# Reshaping a nanobody against a Pseudoxanthomonas diphosphokinase

Our starting design is a 117-residue nanobody that rests its CDR loops on a largely helical face of 2-amino-4-hydroxy-6-hydroxymethyldihydropteridine diphosphokinase from Pseudoxanthomonas. Every structure and binding outcome here is computed, not measured.

Target: MSTETYRYILLLGSASSPVAEAGESRREQQLRRARDLLKQRGKVLARSGVVHADSVVPGDGDRYVNQALLFASSLPREAFGAWLKTLEQRLGRGEGEGACAIDIDLVGECDAQGRMLWENAGKLEHALFRELVGRVVRR

Starting nanobody: QVQLVESGGGLVQSGDSLRLSCTASGRSPRIVLMGWYRQAPGKRRELVADIVGDRYAGYADSVKGRFTISRDNTKDTVYLQMNSLKPEDTAVYYCNAATKSGKGDYWGKGTQVTVSS

This is the structural model for those sequences.
């Protein structure tokens, strides 16, 4: 009967071909669907705004959106990471045409004061990602 | 491919208990999560309970305290102990398994649970 709550930092990403859109894009819809699935096993404590970006990969014409979350869960790190991979699989199973890529990256964990306990430095090499993470851990 | 076979459903009286079981078979991608969903006539399929590994159970609010999920990883079998059943629990109960690779998400054919008052 664990009462522990872990405070994970997540970096969400979604990408698709640019199309003319009114209102919420498919990429933003995928981020919302990801947040909804995450809530089955925890609570979003904070989230950054959604940031639109071009790909960092040369020749990739897709448009990207990113968002950081501070997320409370009772799952310890290894179980949480495994669970996140199942969510990515569910979200990546196309819901028809215009498949929209989704990443849910576990990039770190912090204590209640926002001090990082550990981080995945490889996922935070891009300055944008470090900025987004900073927005959610400083509250 | 993973095949899921449910058993243990039936017709019972309000206040009774039932135990559902579901066994996964077939080619064995690693199953990370198993669980139970249910669907009553005219309603959307809803999560009842799931378990990550064999230790980290989660429950819908409507069943907390009455239902218990458990898993035997050595047999890829998940169980749902349903106590204090109510007519509102009447539904087809579906076993679900999630993997990190392959199709990612697998469903059983369902087992009917009917609770009469």
């Amino acid at each position: 009967m664990s009462t522990e709550t872990y405070r994970y930092i997540l970096l969400l990403g979604s990408a698709s071909s640019p199309v003319a859109e009114a209102g919420e894009s498919r990429r933003e819809q995928q981020l919302r669907r990801a947040r909804d699935l995450l809530k089955q096993r925890g609570k979003v404590l904070a989230r950054s705004g959604v940031v639109h970006a071009d790909s960092v990969v040369p020749g990739d014409g897709d448009r990207y959106v990113n968002q950081a979350l501070l997320f409370a869960s009772s799952l310890p790190r290894e179980a949480f990471g495994a669970w996140l991979k199942t969510l990515e699989q569910r979200l990546g199973r196309g819901e028809g045409e215009g498949a929209c890529a989704i990443d849910i990256d576990l990039v770190g964990e912090c204590d209640a004061q926002g001090r990082m306990l550990w981080e995945n430095a490889g996922k935070l090499e891009h300055a944008l990602f470090r900025e987004l993470v900073g927005r959610v851990v400083r509250r | 491919q993973v095949q899921l076979v449910e058993s243990g459903g039936g017709l019972v009286q309000s206040g009774d208990s039932l135990r559902l079981s579901c066994t996964a078979s077939g080619r064995s991608p690693r199953i990370v999560l198993m669980g139970w969903y249910r669907q009553a006539p005219g309603k959307r399929r809803e999560l009842v309970a799931d378990i990550v590994g064999d230790r980290y159970a989660g429950y819908a609010d409507s069943v907390k305290g009455r239902f218990t999920i458990s898993r035997d990883n050595t047999k890829d079998t998940v169980y749902l102990q349903m106590n204090s059943l109510k007519p509102e629990d009447t539904a087809v109960y579906y076993c679900n398994a999630a993997t990190k690779s392959g199709k990612g998400d697998y469903w059983g054919k369902g087992t009917q649970v009917t609770v009469s008052s």

Numbering is sequential along each chain, not by an antibody scheme. In CDR1, Val32 touches target Ala82 and Thr86. In CDR2, Asp50 forms a salt bridge with target Arg41, while Val52 and Tyr56 cover the target's nonpolar patch of Leu75, Pro76 and Ala79. CDR3 runs along target Lys85, Thr86, Gln89 and Arg93, and its Asp105 pairs with target Arg90.

## Val52→Leu, Ala98→Val and Lys100→Leu

What is your best estimate: do these substitutions strengthen, weaken or preserve binding? They strengthen it greatly, by this prediction.

Leu52 keeps target Ala79 and trades Leu75 for Trp83. Val98 reaches target Gln89 as well as Thr86. Leu100 gives up a backbone hydrogen bond to target Gln89 but lies against Lys85 and Thr86. Elsewhere, binder Leu33 and Leu47 pick up target Thr86 and Gln40, respectively.

Fuller nonpolar packing probably helps, as may removing a positive charge beside target Lys85, though no substitution can be credited alone. This mutant becomes the running best.

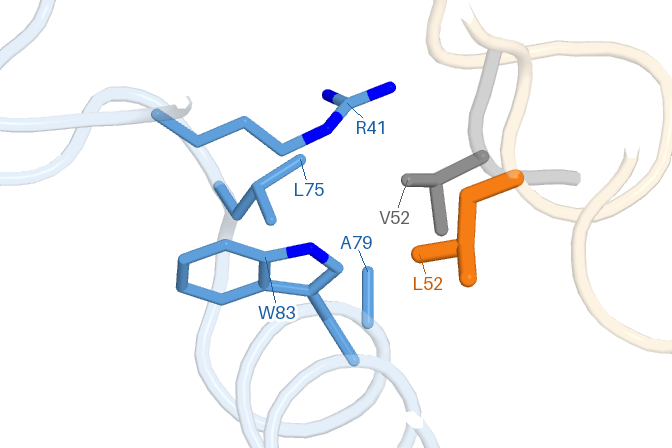
Val52→Leu near target Arg41, Leu75, Ala79 and Trp83, with the old side chain gray, the new one orange and target residues blue. Throughout, dashed lines are the polar contacts of just the one model drawn; the discussion ignores those that don't recur across predictions.

## Pro29→Val and Val98→Phe

How would you summarise the consequence of this pair? Predicted binding is sharply reduced from the running best.

Binder position 29 has no lasting target contact before or after. Phe98 keeps valine's partners and adds target Arg90, but binder Val32 loses target Thr86. The ring may be too bulky to let CDR1 settle.

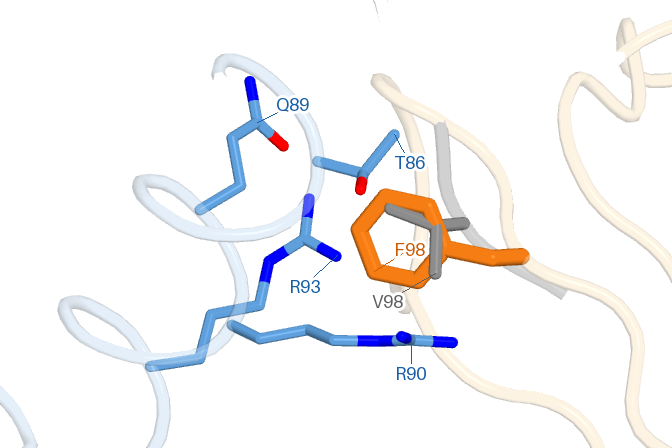
Val98→Phe beside target Thr86, Gln89, Arg90 and Arg93.

## Leu33→Trp and Leu100→Phe

Is binding preserved, improved or reduced with these aromatics? Greatly reduced, in the prediction.

Trp33 adds target Arg90 to its Thr86 contact, but Phe100 leaves target Lys85 and Thr86 and only grazes Gln89. Hydrogen bonds from binder Asp50 to target Arg41 and binder Asn96 to target Arg90 also disappear, suggesting that the rings disturb the wider fit.

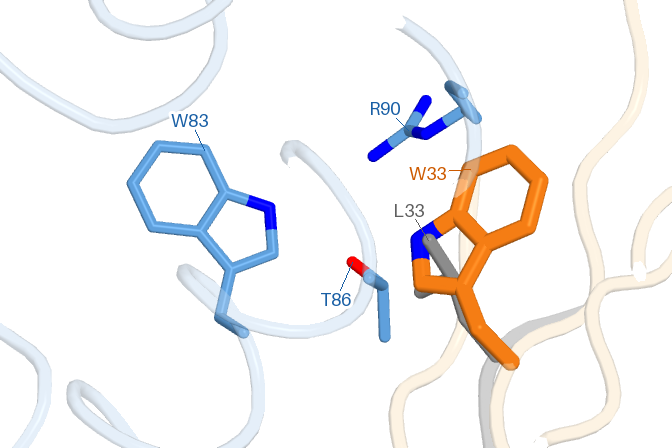
Leu33→Trp beside target Trp83, Thr86 and Arg90.

## Leu33→Gln, Leu52→His and Tyr56→Phe

Up, down or flat: where does binding go? Far down, as modelled.

The mutant cannot be placed reliably, so its contacts are unknown. Leu33 lay against target Thr86, and Leu52 against target Ala79 and Trp83; more polar replacements plausibly suit that packing less well.

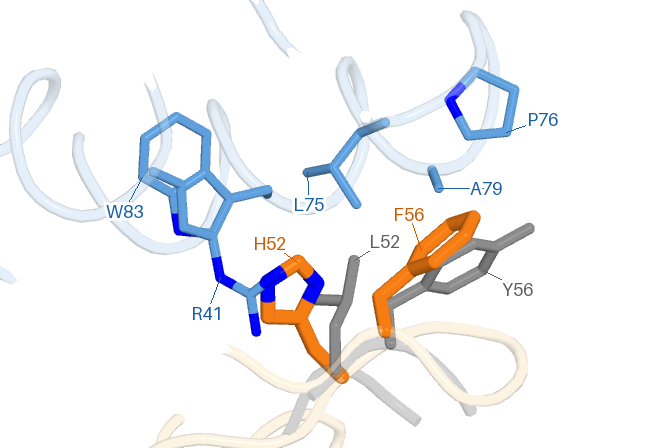
Leu52→His and Tyr56→Phe, overlaid on the earlier pose, near target Arg41, Leu75, Pro76, Ala79 and Trp83.

## Asp50→Pro, Leu100→Val and Ser101→Asn

Would you expect these to strengthen, weaken or preserve binding? They weaken it severely, by this estimate.

No dependable pose emerges. Proline cannot replace aspartate's salt bridge to target Arg41, and valine has less reach than leucine toward target Lys85 and Thr86. Either could contribute.

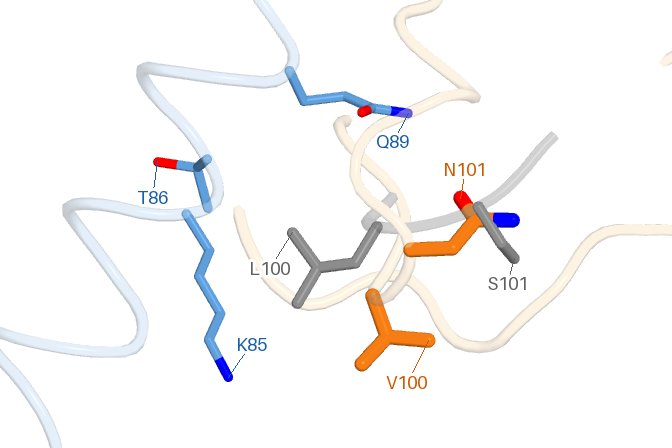
Leu100→Val and Ser101→Asn, overlaid on the earlier pose, near target Lys85, Thr86 and Gln89.

## Asp50→Gln, Leu52→Gln and Tyr56→Phe

What, in brief, does this mutant do to binding? Computed binding is much reduced.

Its placement is again uncertain. Gln50 removes the charge facing target Arg41, and Gln52 puts an amide where leucine met target Ala79 and Trp83, both plausible costs.

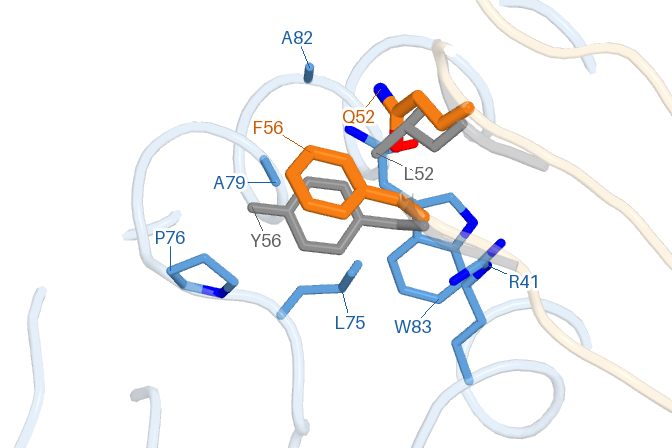
Leu52→Gln and Tyr56→Phe, overlaid on the earlier pose, near target Arg41, Leu75, Ala79 and Trp83.

## Leu52→Arg and Val98→Ala

Is binding preserved, improved or reduced after this pair? It is predicted to be heavily reduced.

Without a trustworthy pose, we can only reason from the old contacts. Arg52 would bring charge to a nonpolar patch, while Ala98 shortens the side chain that reached target Gln89.

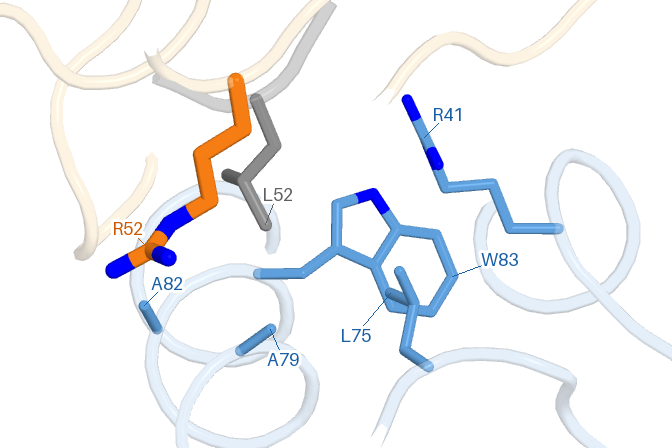
Leu52→Arg, overlaid on the earlier pose, near target Arg41, Leu75, Ala79 and Trp83.

## Ala57→Gln and Ser101→Gln

Is binding up, down or flat with these glutamines? About flat, in the prediction.

Before and after, binder positions 57 and 101 merely brush target Arg41 and Gln89, respectively. Target Gln89 gains a backbone hydrogen bond from binder Leu100 but loses contact with binder Val98, perhaps an even trade. Neither substitution is kept.

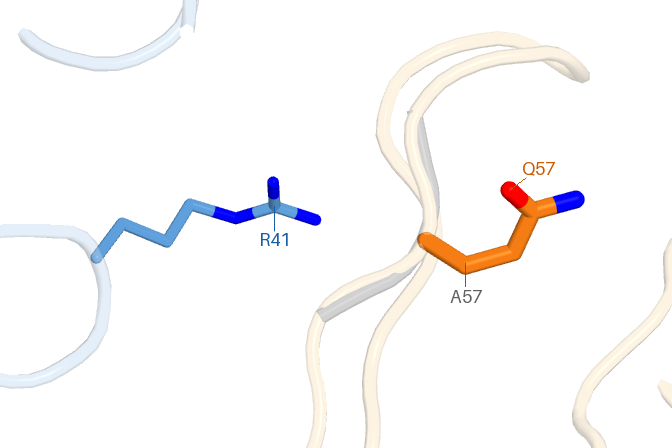
Ala57→Gln beside target Arg41.

## Val98→Ala, Thr99→Val and Asp105→Leu

Your best guess: do these strengthen, weaken or preserve binding? They weaken it greatly, as computed.

Ala98 loses target Gln89, which position 99 still only skims, and binder Leu100 loses target Thr86. Leu105 leans on target Arg90, where aspartate makes little contact in the running best, but offers no opposite charge. Thinner packing and the lost charge may both matter.

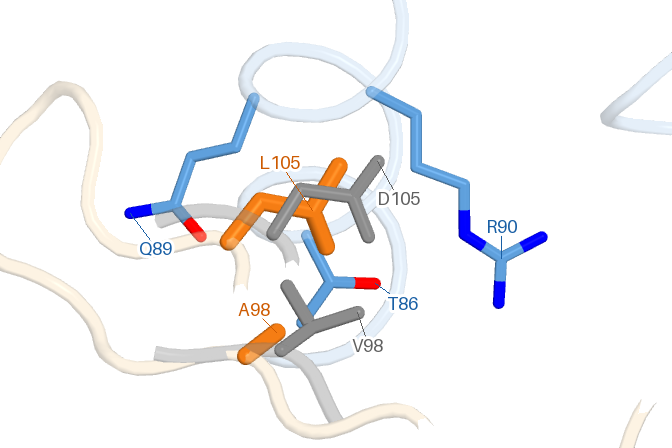
Val98→Ala and Asp105→Leu beside target Thr86, Gln89 and Arg90.

## Leu33→His, Ile51→Trp and Tyr56→Leu

How would you sum up this mutant? Its modelled binding is far weaker.

No convincing pose is found. Leu56 removes the ring covering target Leu75, Pro76 and Ala79, His33 brings polarity to the contact with target Thr86, and Trp51 adds bulk where isoleucine hardly met target Arg41. We cannot separate their effects.

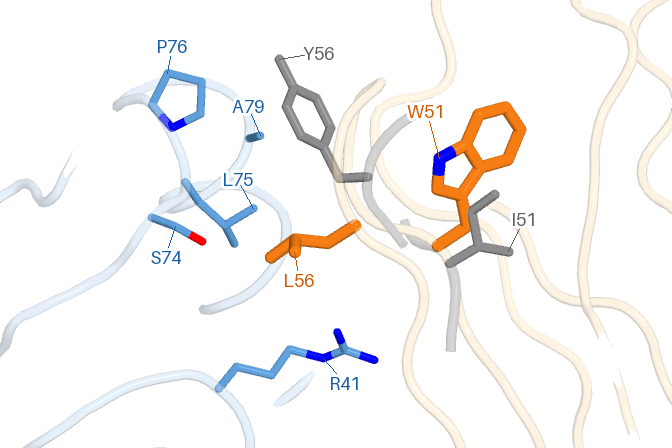
Tyr56→Leu and Ile51→Trp near target Arg41, Leu75, Pro76 and Ala79.

## Ile51→Asp, Leu52→Tyr and Tyr56→Phe

Does this CDR2 leave binding preserved, improved or reduced? Steeply reduced, according to the prediction.

The pose is too uncertain to read. Tyr52 may crowd leucine's place against target Ala79 and Trp83, and Asp51 may unsettle the loop by replacing a nonpolar side chain with a charge.

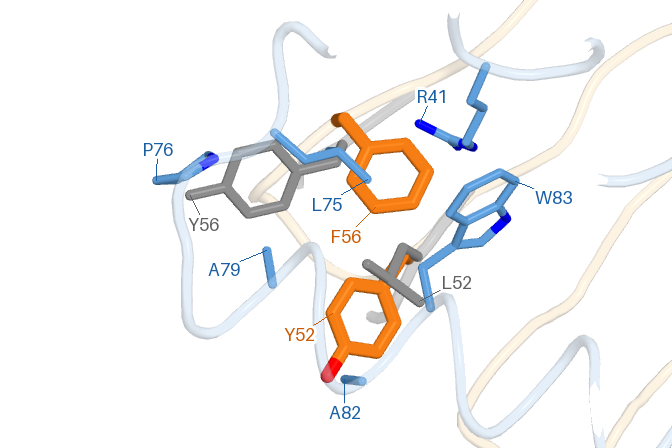
Tyr56→Phe and Leu52→Tyr, overlaid on the earlier pose, near target Arg41, Leu75, Ala79 and Trp83.

## Asp50→Glu, Gly58→Glu and Leu100→Met

Up, down or flat after these substitutions? Predicted binding goes down.

Glu50 forms salt bridges with target Arg41 and now Arg90, and Glu58 lies against target Arg41, which glycine scarcely touched. However, position 50 loses its backbone hydrogen bond, Met100 loses target Thr86, and binder Leu47 loses target Gln40. The extra charge pairing apparently fails to compensate.

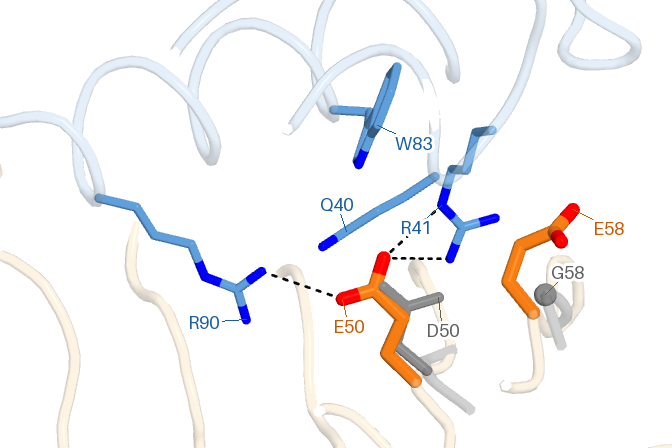
Asp50→Glu and Gly58→Glu near target Gln40, Arg41, Trp83 and Arg90.

## Tyr56→Phe and Ser101→Asn

Would you estimate that this pair strengthens, weakens or preserves binding? It weakens it, by this prediction.

Phe56 retains all of tyrosine's contacts. Asn101 loses serine's faint touch on target Gln89, and binder Val98 slips off that residue too. The contacts do not reveal whether tyrosine's hydroxyl matters.

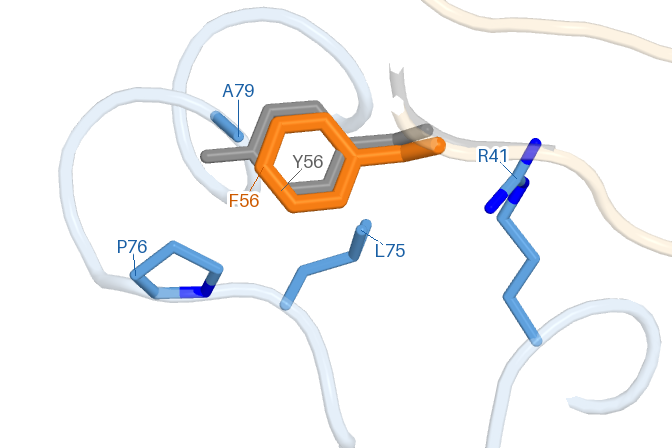
Tyr56→Phe beside target Arg41, Leu75, Pro76 and Ala79.

## Val32→Pro and Gly58→Asn

What is the consequence for binding here? Predicted binding is enhanced.

Pro32 touches target Thr86 as valine did. Unlike glycine, Asn58 hydrogen-bonds to the backbone of target Gln40 and rests against Arg41, although binder Asp50 loses its backbone bond to that arginine. The amide may anchor this edge, and proline may stiffen CDR1. Both are carried into the new running best.

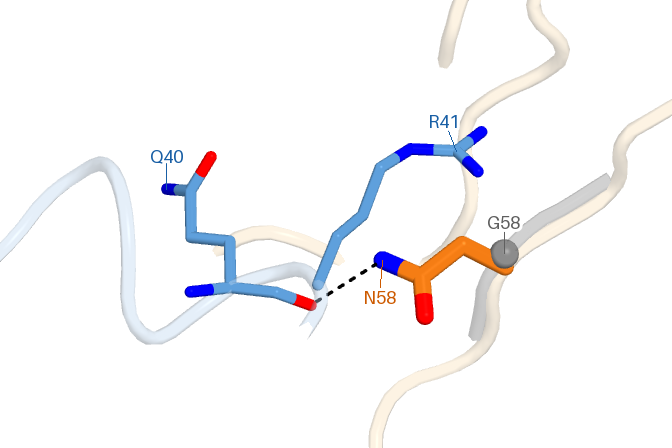
Gly58→Asn beside target Gln40 and Arg41.

## Ala57→Asp and Lys103→Gln

Is binding preserved, improved or reduced by this shift in charge? Roughly preserved, as modelled.

Asp57, like alanine, hardly reaches target Arg41, and Gln103 drops lysine's glancing contacts with target Gln89 and Arg93. Both positions seem peripheral, and the running best stands.

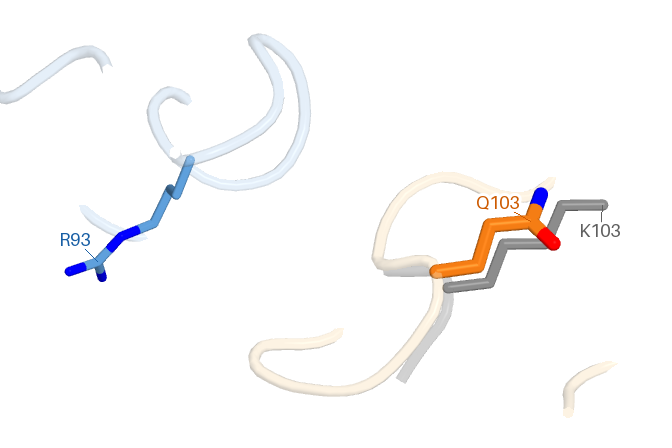
Lys103→Gln near target Arg93.

## What this target wants from a binder

The best design overall carries Val32→Pro, Val52→Leu, Gly58→Asn, Ala98→Val and Lys100→Leu. It is predicted to bind far better than the start, with moderate confidence in its interface.

Final nanobody: QVQLVESGGGLVQSGDSLRLSCTASGRSPRIPLMGWYRQAPGKRRELVADILGDRYANYADSVKGRFTISRDNTKDTVYLQMNSLKPEDTAVYYCNAVTLSGKGDYWGKGTQVTVSS

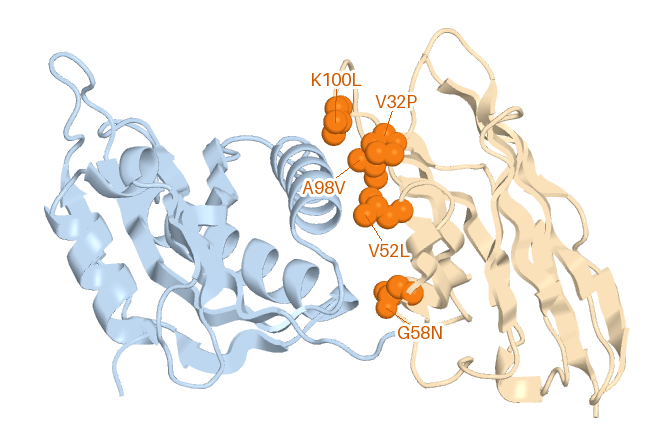
The final complex, with the target pale blue, the binder pale orange and side chains that differ from the start as orange spheres.

The predictions favor medium-sized nonpolar side chains at the centre: Leu52 against target Leu75, Ala79 and Trp83, and Pro32, Leu33, Val98 and Leu100 around target Thr86. Binder Tyr56 supplies a ring over target Leu75, Pro76 and Ala79.

Around that centre, they favor polar partners: Asp50 for target Arg41, Asn58 for the backbone of target Gln40, and Asp105, Asn96 and framework Tyr37 for target Arg90. Binder positions 57 and 103 appear more forgiving.

They disfavor mutants with aromatics at binder positions 33, 98 or 100, polar or charged residues at 52, a return to alanine at 98, or replacements for Asp50 or Tyr56. Because the substitutions always come in groups, each of these preferences remains an inference.